The target is a DUF7674 domain-containing protein from Rhizobiaceae, possibly just one domain of it. The binder is a 113-residue nanobody, numbered sequentially along its chain.

Target sequence: MNATEFTDRLRILLPEFTRIEERLKLEFFPAPIGIVSLCGEVGWHIAANFHSLRNLRALFEVIEAAMARGNDGLKNAVATGLIEGLISSSDNHLSEWEIIVPYLGMESKVYADAWIKFTDTGTISE

Starting nanobody: EVQLVESGGGVVQPGGSLRLSCVASRIIKNSGMKAWYRQTPGNQRDWLATIALFGVTEYADSVKGRFTVSRDNAKNTVYLQMNSLRPEDTALYYCRDWFSKYWGQGTLVTVSS

Computed backbone of the complex, before any changes:
Amino acid sequence: MNATEFTDRLRILLPEFTRIEERLKLEFFPAPIGIVSLCGEVGWHIAANFHSLRNLRALFEVIEAAMARGNDGLKNAVATGLIEGLISSSDNHLSEWEIIVPYLGMESKVYADAWIKFTDTGTISE
Amino acid sequence: EVQLVESGGGVVQPGGSLRLSCVASRIIKNSGMKAWYRQTPGNQRDWLATIALFGVTEYADSVKGRFTVSRDNAKNTVYLQMNSLRPEDTALYYCRDWFSKYWGQGTLVTVSS
Repeated sequence: MNATEFTDRLRILLPEFTRIEERLKLEFFPAPIGIVSLCGEVGWHIAANFHSLRNLRALFEVIEAAMARGNDGLKNAVATGLIEGLISSSDNHLSEWEIIVPYLGMESKVYADAWIKFTDTGTISE
Repeated sequence: EVQLVESGGGVVQPGGSLRLSCVASRIIKNSGMKAWYRQTPGNQRDWLATIALFGVTEYADSVKGRFTVSRDNAKNTVYLQMNSLRPEDTALYYCRDWFSKYWGQGTLVTVSS
């Protein structure tokens, strides 16, 4: 799976995908949108709208397919962008992480657990 | 409350190098993705680079090959190494936390002979 295949599947399954792309075009102008940043915004959006989205099972199957069978660029973008966006949005009290966890495939869950563990142990004291 | 504090700006000759730092307050929990921008007077902020928590990076073409973003997660710090500096790199440099959308106050870089 390459980035074009992944984004084509997301465009079908995620109603707001084109609107996310248009917003990022304005923010990145005149540079093209980075794939890591796009995946981050997608992950953030999914968590922020988790209770209102349809196709959640299909969305997370595509995410897991990218994590398991994506090329290196896509794997990196989904892992470090999309999964981080899911967690960051959940931590801002828009959706609880516990509700999202059952939708994660094996590769997605392994990365998410490592990320959370790292950020918890690396947190600077108040 | 979130604070991002940039440092390392200064005056440097053309062809020189500077390393900028961005220290994030620990209040930014579970927010790993950071970005560097710069701004000249009268212009909007230009995106330069993004770095994810585990080090995956993206660069604007204007700085690719000259600028390198890196991070030290133990210090909650992101760096911008700027090499082969040119007068057009003179700007106020900002660090941004991608998801919380907090910005630092900026650090000034002046490249002049």

The target's site is mostly helical, mixing hydrophobic residues such as Phe28, Trp44, Trp115 and Phe118 with the acidic Glu27, Glu41 and Glu84. Every structure and binding outcome here is computed, not measured. Each mutant is compared with the parent, the best design so far.

Q: The binder's Trp98, in CDR3, lies against the target's Leu24, Phe28 and Ser37 and hydrogen-bonds to Glu41. Would predicted binding be better or worse after W98L?

A: Worse, apparently. No reliable pose emerges, perhaps because leucine is too small to replace the broad ring.

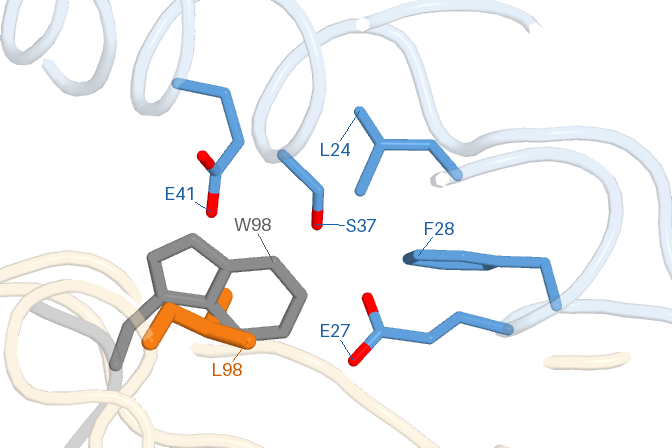
W98L beside the target's Leu24, Phe28 and Glu41, with old side chains gray, new ones orange and target residues blue. Only one of the repeated predictions is pictured each time, with dashes for its possible hydrogen bonds; the text goes by what most predictions agree on, which may be fewer bonds.

Q: If the binder carried W98F at that same tryptophan, would its modelled binding get stronger?

A: No, it would stay about the same, so the parent stays. Phe98 rests on the target's Ser37, Gly40 and Glu41, and the binder's Lys101 gains a salt bridge to Glu41. A flat ring and that bridge may offset the lost contacts.

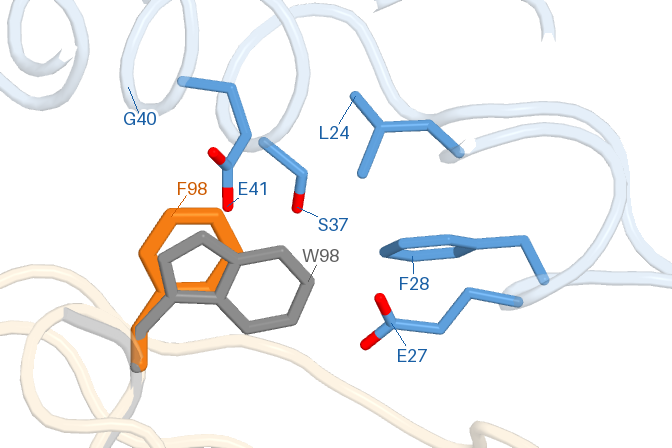
W98F among the target's Phe28, Ser37, Gly40 and Glu41.

Q: The binder's Lys29, in CDR1, forms a salt bridge with the target's Asp120. Is K29S predicted to bind less or more avidly than the parent?

A: Equally avidly, and it is set aside. Ser29 makes no lasting contact, while the binder's Lys101 again pairs with the target's Glu41. The original bridge looks dispensable.

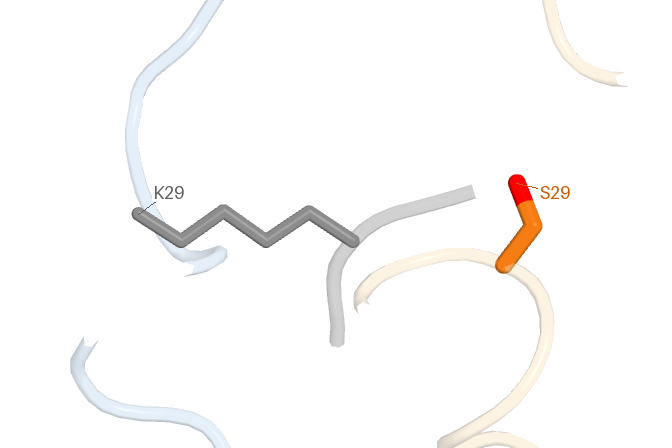
K29S, with the old binder laid onto the new pose and no target residue close enough to draw.

Q: In CDR2, the binder's Ala52 grazes the target's Thr80 and Glu84, and Leu53 sits against Trp115 and Phe118. Do A52Y and L53M make a weaker predicted binder?

A: Yes, a weaker one, with no trustworthy pose. Tyrosine may be too bulky where alanine already reaches the target, though methionine could share the blame.

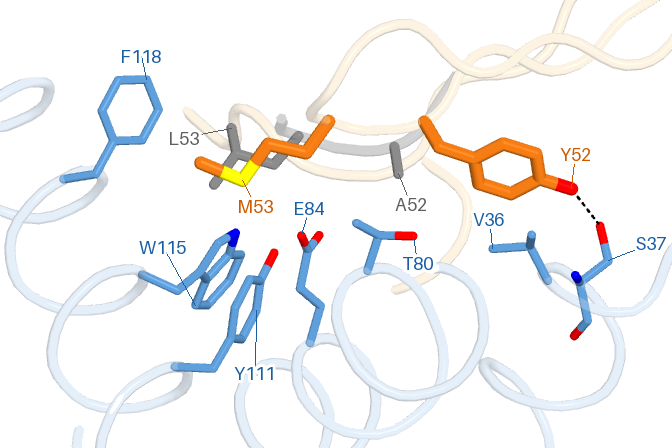
A52Y and L53M near the target's Thr80, Glu84, Trp115 and Phe118.

Q: In CDR1, the binder's Arg26 brushes the target's Glu126, and Lys29 pairs with Asp120. Would R26Y with K29L help or hurt the modelled interaction?

A: Neither, really, so the parent stands. Neither new residue holds a contact, and the bridge from the binder's Lys101 to the target's Glu41 reappears. These two positions seem peripheral.

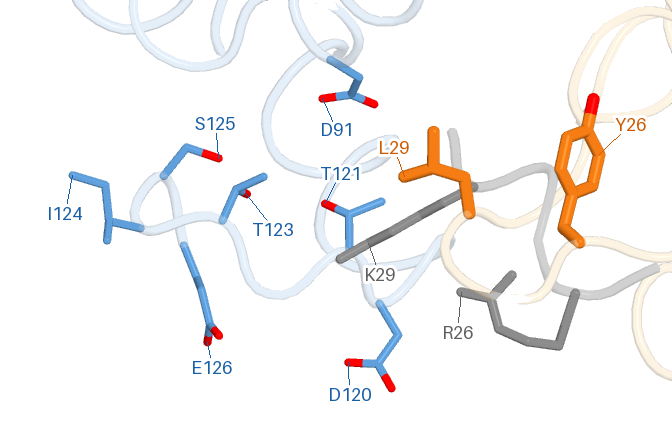
R26Y and K29L with the target's Asp91, Asp120 and Glu126.

Q: The binder's Val56, in CDR2, meets the target's Asn76. In CDR3, Phe99 nestles among the target's Gly40, Trp44, Glu84, Gly85 and Ser88, while Ser100 has no regular partner. Is the V56G, F99Y, S100R mutant predicted to bind worse than the parent?

A: No, it's better, and becomes the parent. Tyr99 keeps the ring's packing and adds hydrogen bonds to the backbone of the target's Gly81 and Gly85. The binder's Met33 gains a backbone hydrogen bond to Glu84, while its Gly56 and Arg100 contribute little direct contact. The new hydroxyl is a plausible cause, but no mutant isolates it.

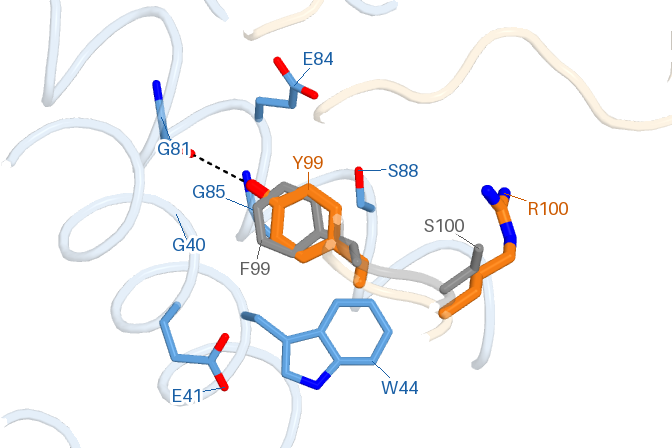
F99Y and S100R near the target's Trp44, Gly81, Glu84 and Gly85.

Q: The binder's Lys29 now leans on the target's Asp91, and Ser31, also in CDR1, skims Trp115. Would predicted binding be better or worse after K29N and S31A?

A: Better, and both are carried forward. Asn29 has no stable contact, and Ala31 lightly touches the target's Trp115 and Thr119. The binder's Tyr99 trades its hydrogen bond to Gly81 for one to Glu84. These small shifts don't clearly explain the gain.

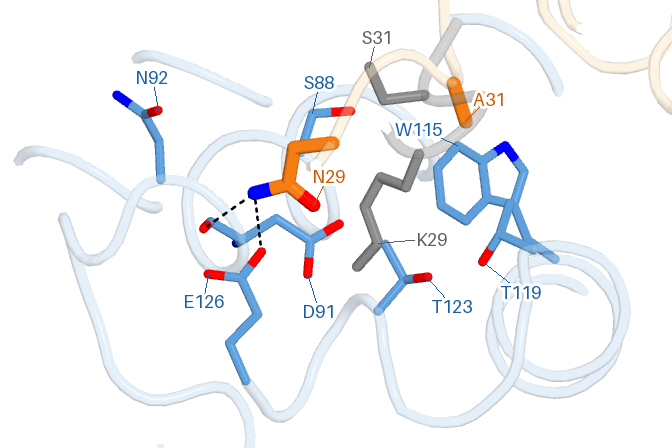
K29N and S31A near the target's Asp91, Trp115 and Thr119.

Q: The binder's Glu58, in CDR2, hydrogen-bonds to the backbone of the target's Ile35, Val36 and Ser37, and to Ser37's side chain. Trp98 keeps its earlier contacts and now also bonds to Ser37's backbone. With E58L and W98L, would modelled binding get stronger?

A: No, it would weaken sharply, leaving no dependable pose. Leucine cannot make the carboxylate's hydrogen bonds, but W98L already hurt alone, so the share due to E58L is unknown.

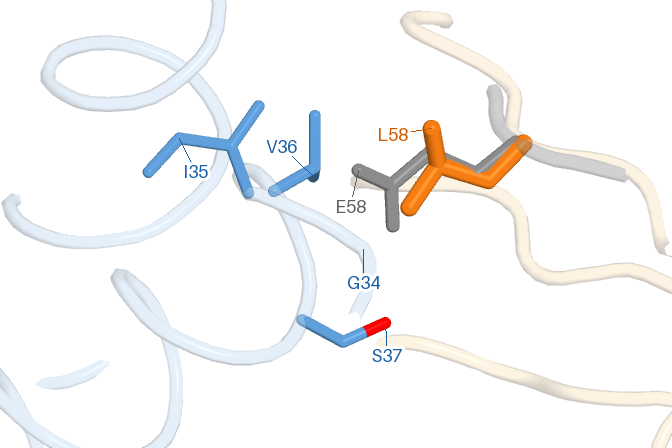
E58L laid onto the parent's pose, beside the target's Gly34, Ile35, Val36 and Ser37.

Q: The binder's Ala31 just reaches the target's Trp115 and Thr119, and Arg100 grazes Ser88. Is the A31L, R100S mutant expected to bind less or more avidly?

A: Less avidly. Leu31 presses on the target's Thr119, Ser100 has no lasting contact, and the binder's Tyr99 regains its bond to Gly81. The contacts offer no clear cause.

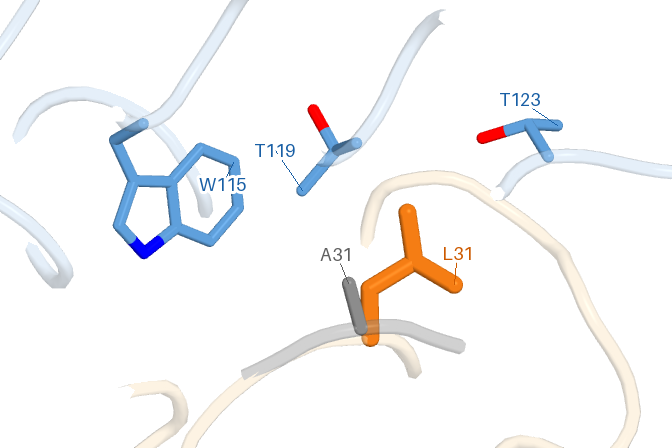
A31L beside the target's Trp115, Thr119 and Thr123.

Q: The binder's Gly56 skims the target's Val36, Asn76 and Thr80, while Trp98 spans Leu24, Phe28, Ser37 and Glu41. Do G56L and W98Y make a weaker predicted binder?

A: Yes, a far weaker one, without a convincing pose. Leucine may crowd position 56, although valine fitted there originally. Alternatively, tyrosine's hydroxyl may not suit a spot that tolerated phenylalanine.

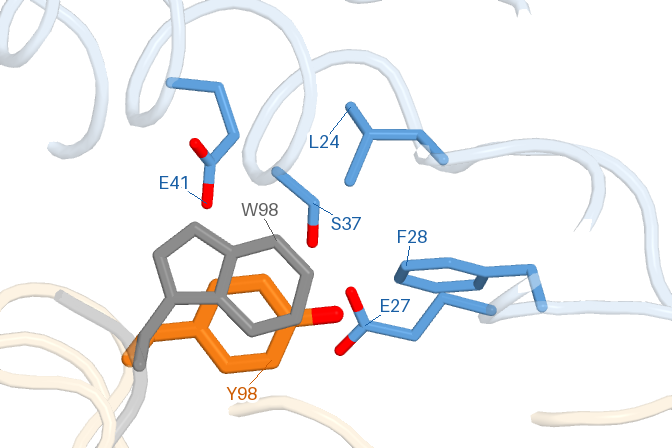
W98Y near the target's Leu24, Phe28, Ser37 and Glu41.

Q: The binder's Phe54, in CDR2, lies against the target's Tyr111, Ala114, Trp115 and Phe118, and Arg100 brushes Ser88. Would F54L with R100L help or hurt the modelled interaction?

A: Help, making this the new parent. Leu54 retains all three aromatic partners, and Leu100 now rests on the target's Trp44. That added hydrophobic contact may matter, though either substitution could be responsible.

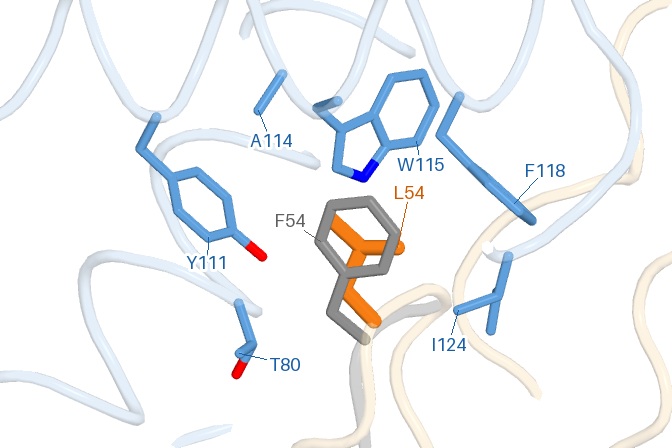
F54L against the target's Tyr111, Trp115 and Phe118.

Q: The binder's Leu53 and Leu54 both cover the target's Trp115 and Phe118. Leu54 also reaches Tyr111, and Leu53's backbone bonds to Glu84. Is the L53G, L54I mutant predicted to bind worse than the parent?

A: Yes, worse. Gly53 keeps the backbone bond but loses the packing, and Ile54 no longer reaches the target's Tyr111. Thinner coverage of the aromatic patch is the likely cost.

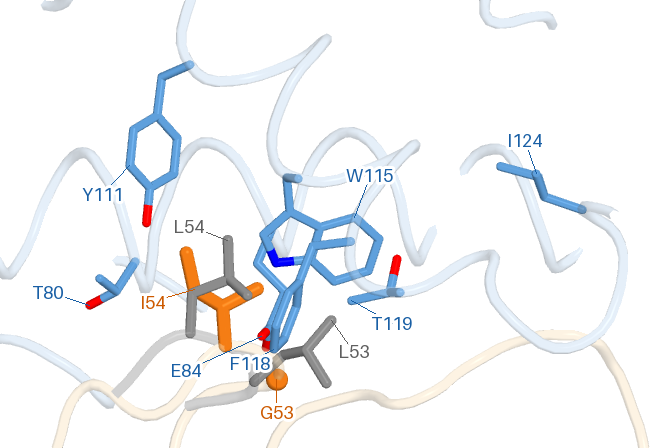
L53G and L54I near the target's Glu84, Tyr111, Trp115 and Phe118.

Q: The binder's Leu54 contacts the target's three-ring patch, and Leu100 rests on Trp44. Would predicted binding be better or worse after L54I and L100P?

A: Much worse, apparently. Ile54 keeps only the target's Phe118, and Pro100 merely brushes Asn92. The binder's Ala31 settles onto Trp115 and Thr119, but its Trp98 loses Leu24 and the Ser37 backbone bond, and its Tyr99 loses the Glu84 bond. Proline may distort CDR3, and isoleucine may fit the patch poorly.

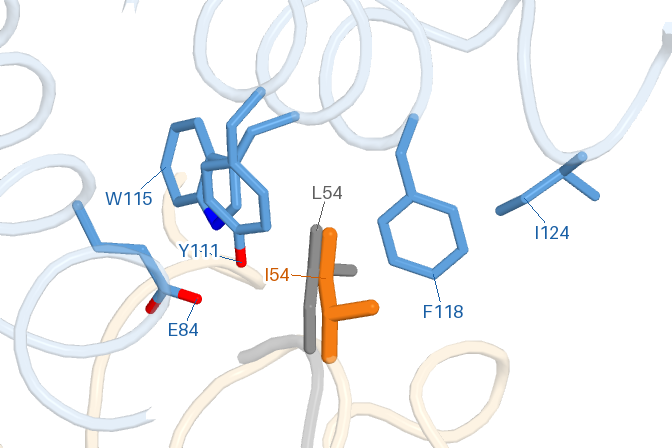
L54I near the target's Tyr111, Trp115 and Phe118.

Q: The binder's Glu58 lies along the target's Gly34 to Val36 and hydrogen-bonds to Ile35, Val36 and Ser37. If the binder carried E58D, would its modelled binding get stronger?

A: Yes, it would, and this becomes the parent. Asp58 keeps every hydrogen bond, giving up only the packing against Ile35. These target residues start a helix, where free backbone NH groups welcome a carboxylate, and a shorter side chain may hold it there with less lost flexibility.

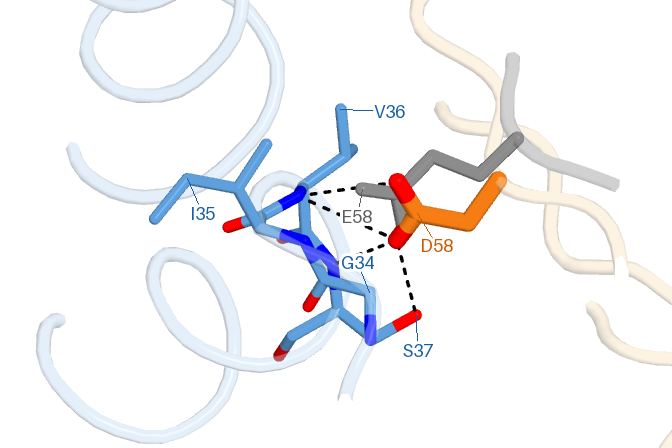
E58D beside the target's Gly34, Ile35, Val36 and Ser37.

Q: The binder's Asn29 grazes the target's Asp91 and Asn92, while Tyr99 sits by Gly40, Trp44 and Ser88 and bonds to Glu84 and Gly85. Is the N29L, Y99R mutant expected to bind less or more avidly?

A: Far less avidly, and no credible pose remains. Leucine at 29 was tolerated in an earlier mutant, so suspicion falls on arginine, whose flexible, charged side chain may replace the ring badly.

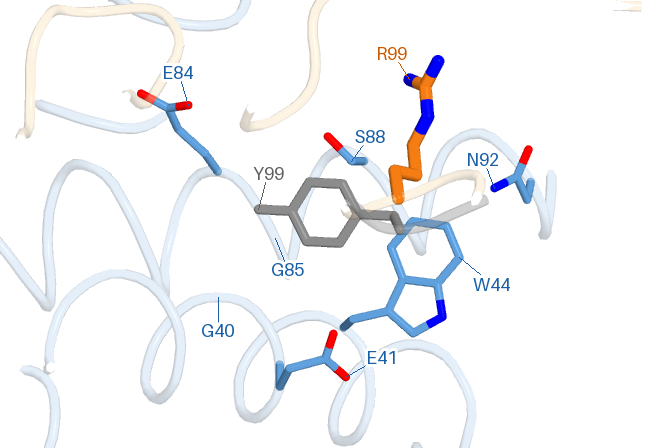
Y99R among the target's Gly40, Trp44, Glu84 and Gly85.

Q: The binder's Asn29 skims the target's Asp91 and Asn92, and Gly32, also in CDR1, just reaches Glu84 and Trp115. Do N29Y and G32K make a weaker predicted binder?

A: Not weaker, just equivalent, so the parent stays. Tyr29 finds no steady partner. Lys32 lies against the target's Glu84 and Trp115, but the added contact brings no evident benefit.

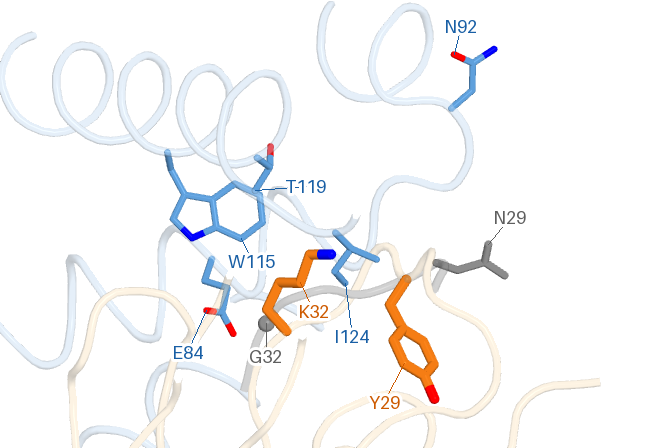
N29Y and G32K near the target's Glu84, Asn92 and Trp115.

The best design overall is the E58D mutant, which differs from the start by K29N, S31A, F54L, V56G, E58D, F99Y and S100L. It has a confidently modelled interface and is predicted to bind far better than the starting nanobody.

Final nanobody: EVQLVESGGGVVQPGGSLRLSCVASRIINNAGMKAWYRQTPGNQRDWLATIALLGGTDYADSVKGRFTVSRDNAKNTVYLQMNSLRPEDTALYYCRDWYLKYWGQGTLVTVSS

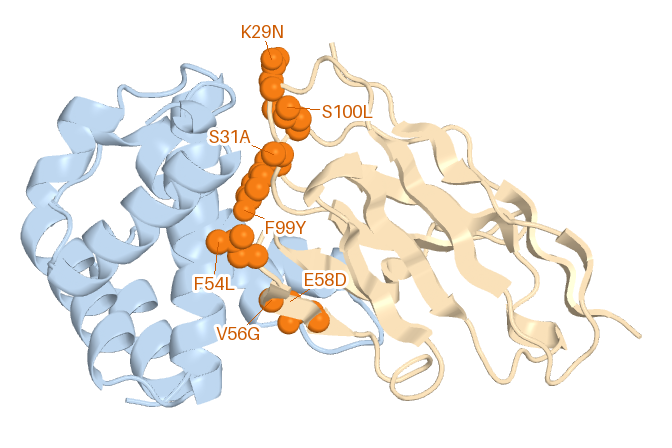
The final complex, with the target pale blue, the binder pale orange and side chains that differ from the start as orange spheres.

The predictions favor a binder with two aromatic residues in CDR3: tryptophan at 98 (phenylalanine is tolerated) by the target's Phe28 and Glu41, and tyrosine at 99, packing and hydrogen-bonding around Glu84 and Gly85. Leucine at 100 adds contact with the target's Trp44. In CDR2, they favor leucines at 53 and 54 over the target's aromatic patch and, as the only gain traced to a single substitution, aspartate at 58 against the Ile35 to Ser37 backbone. The binder's Tyr37 and Arg96 engage the target's Glu27, and its Trp47 covers Phe28, though these were never varied. Binder position 29 appears permissive.

The predictions disfavor leucine at binder position 98. With less certainty, since these came in pairs, they also argue against extra bulk at 31, 52 or 56, glycine at 53, isoleucine at 54, losing the carboxylate at 58, tyrosine at 98, arginine at 99 and proline at 100.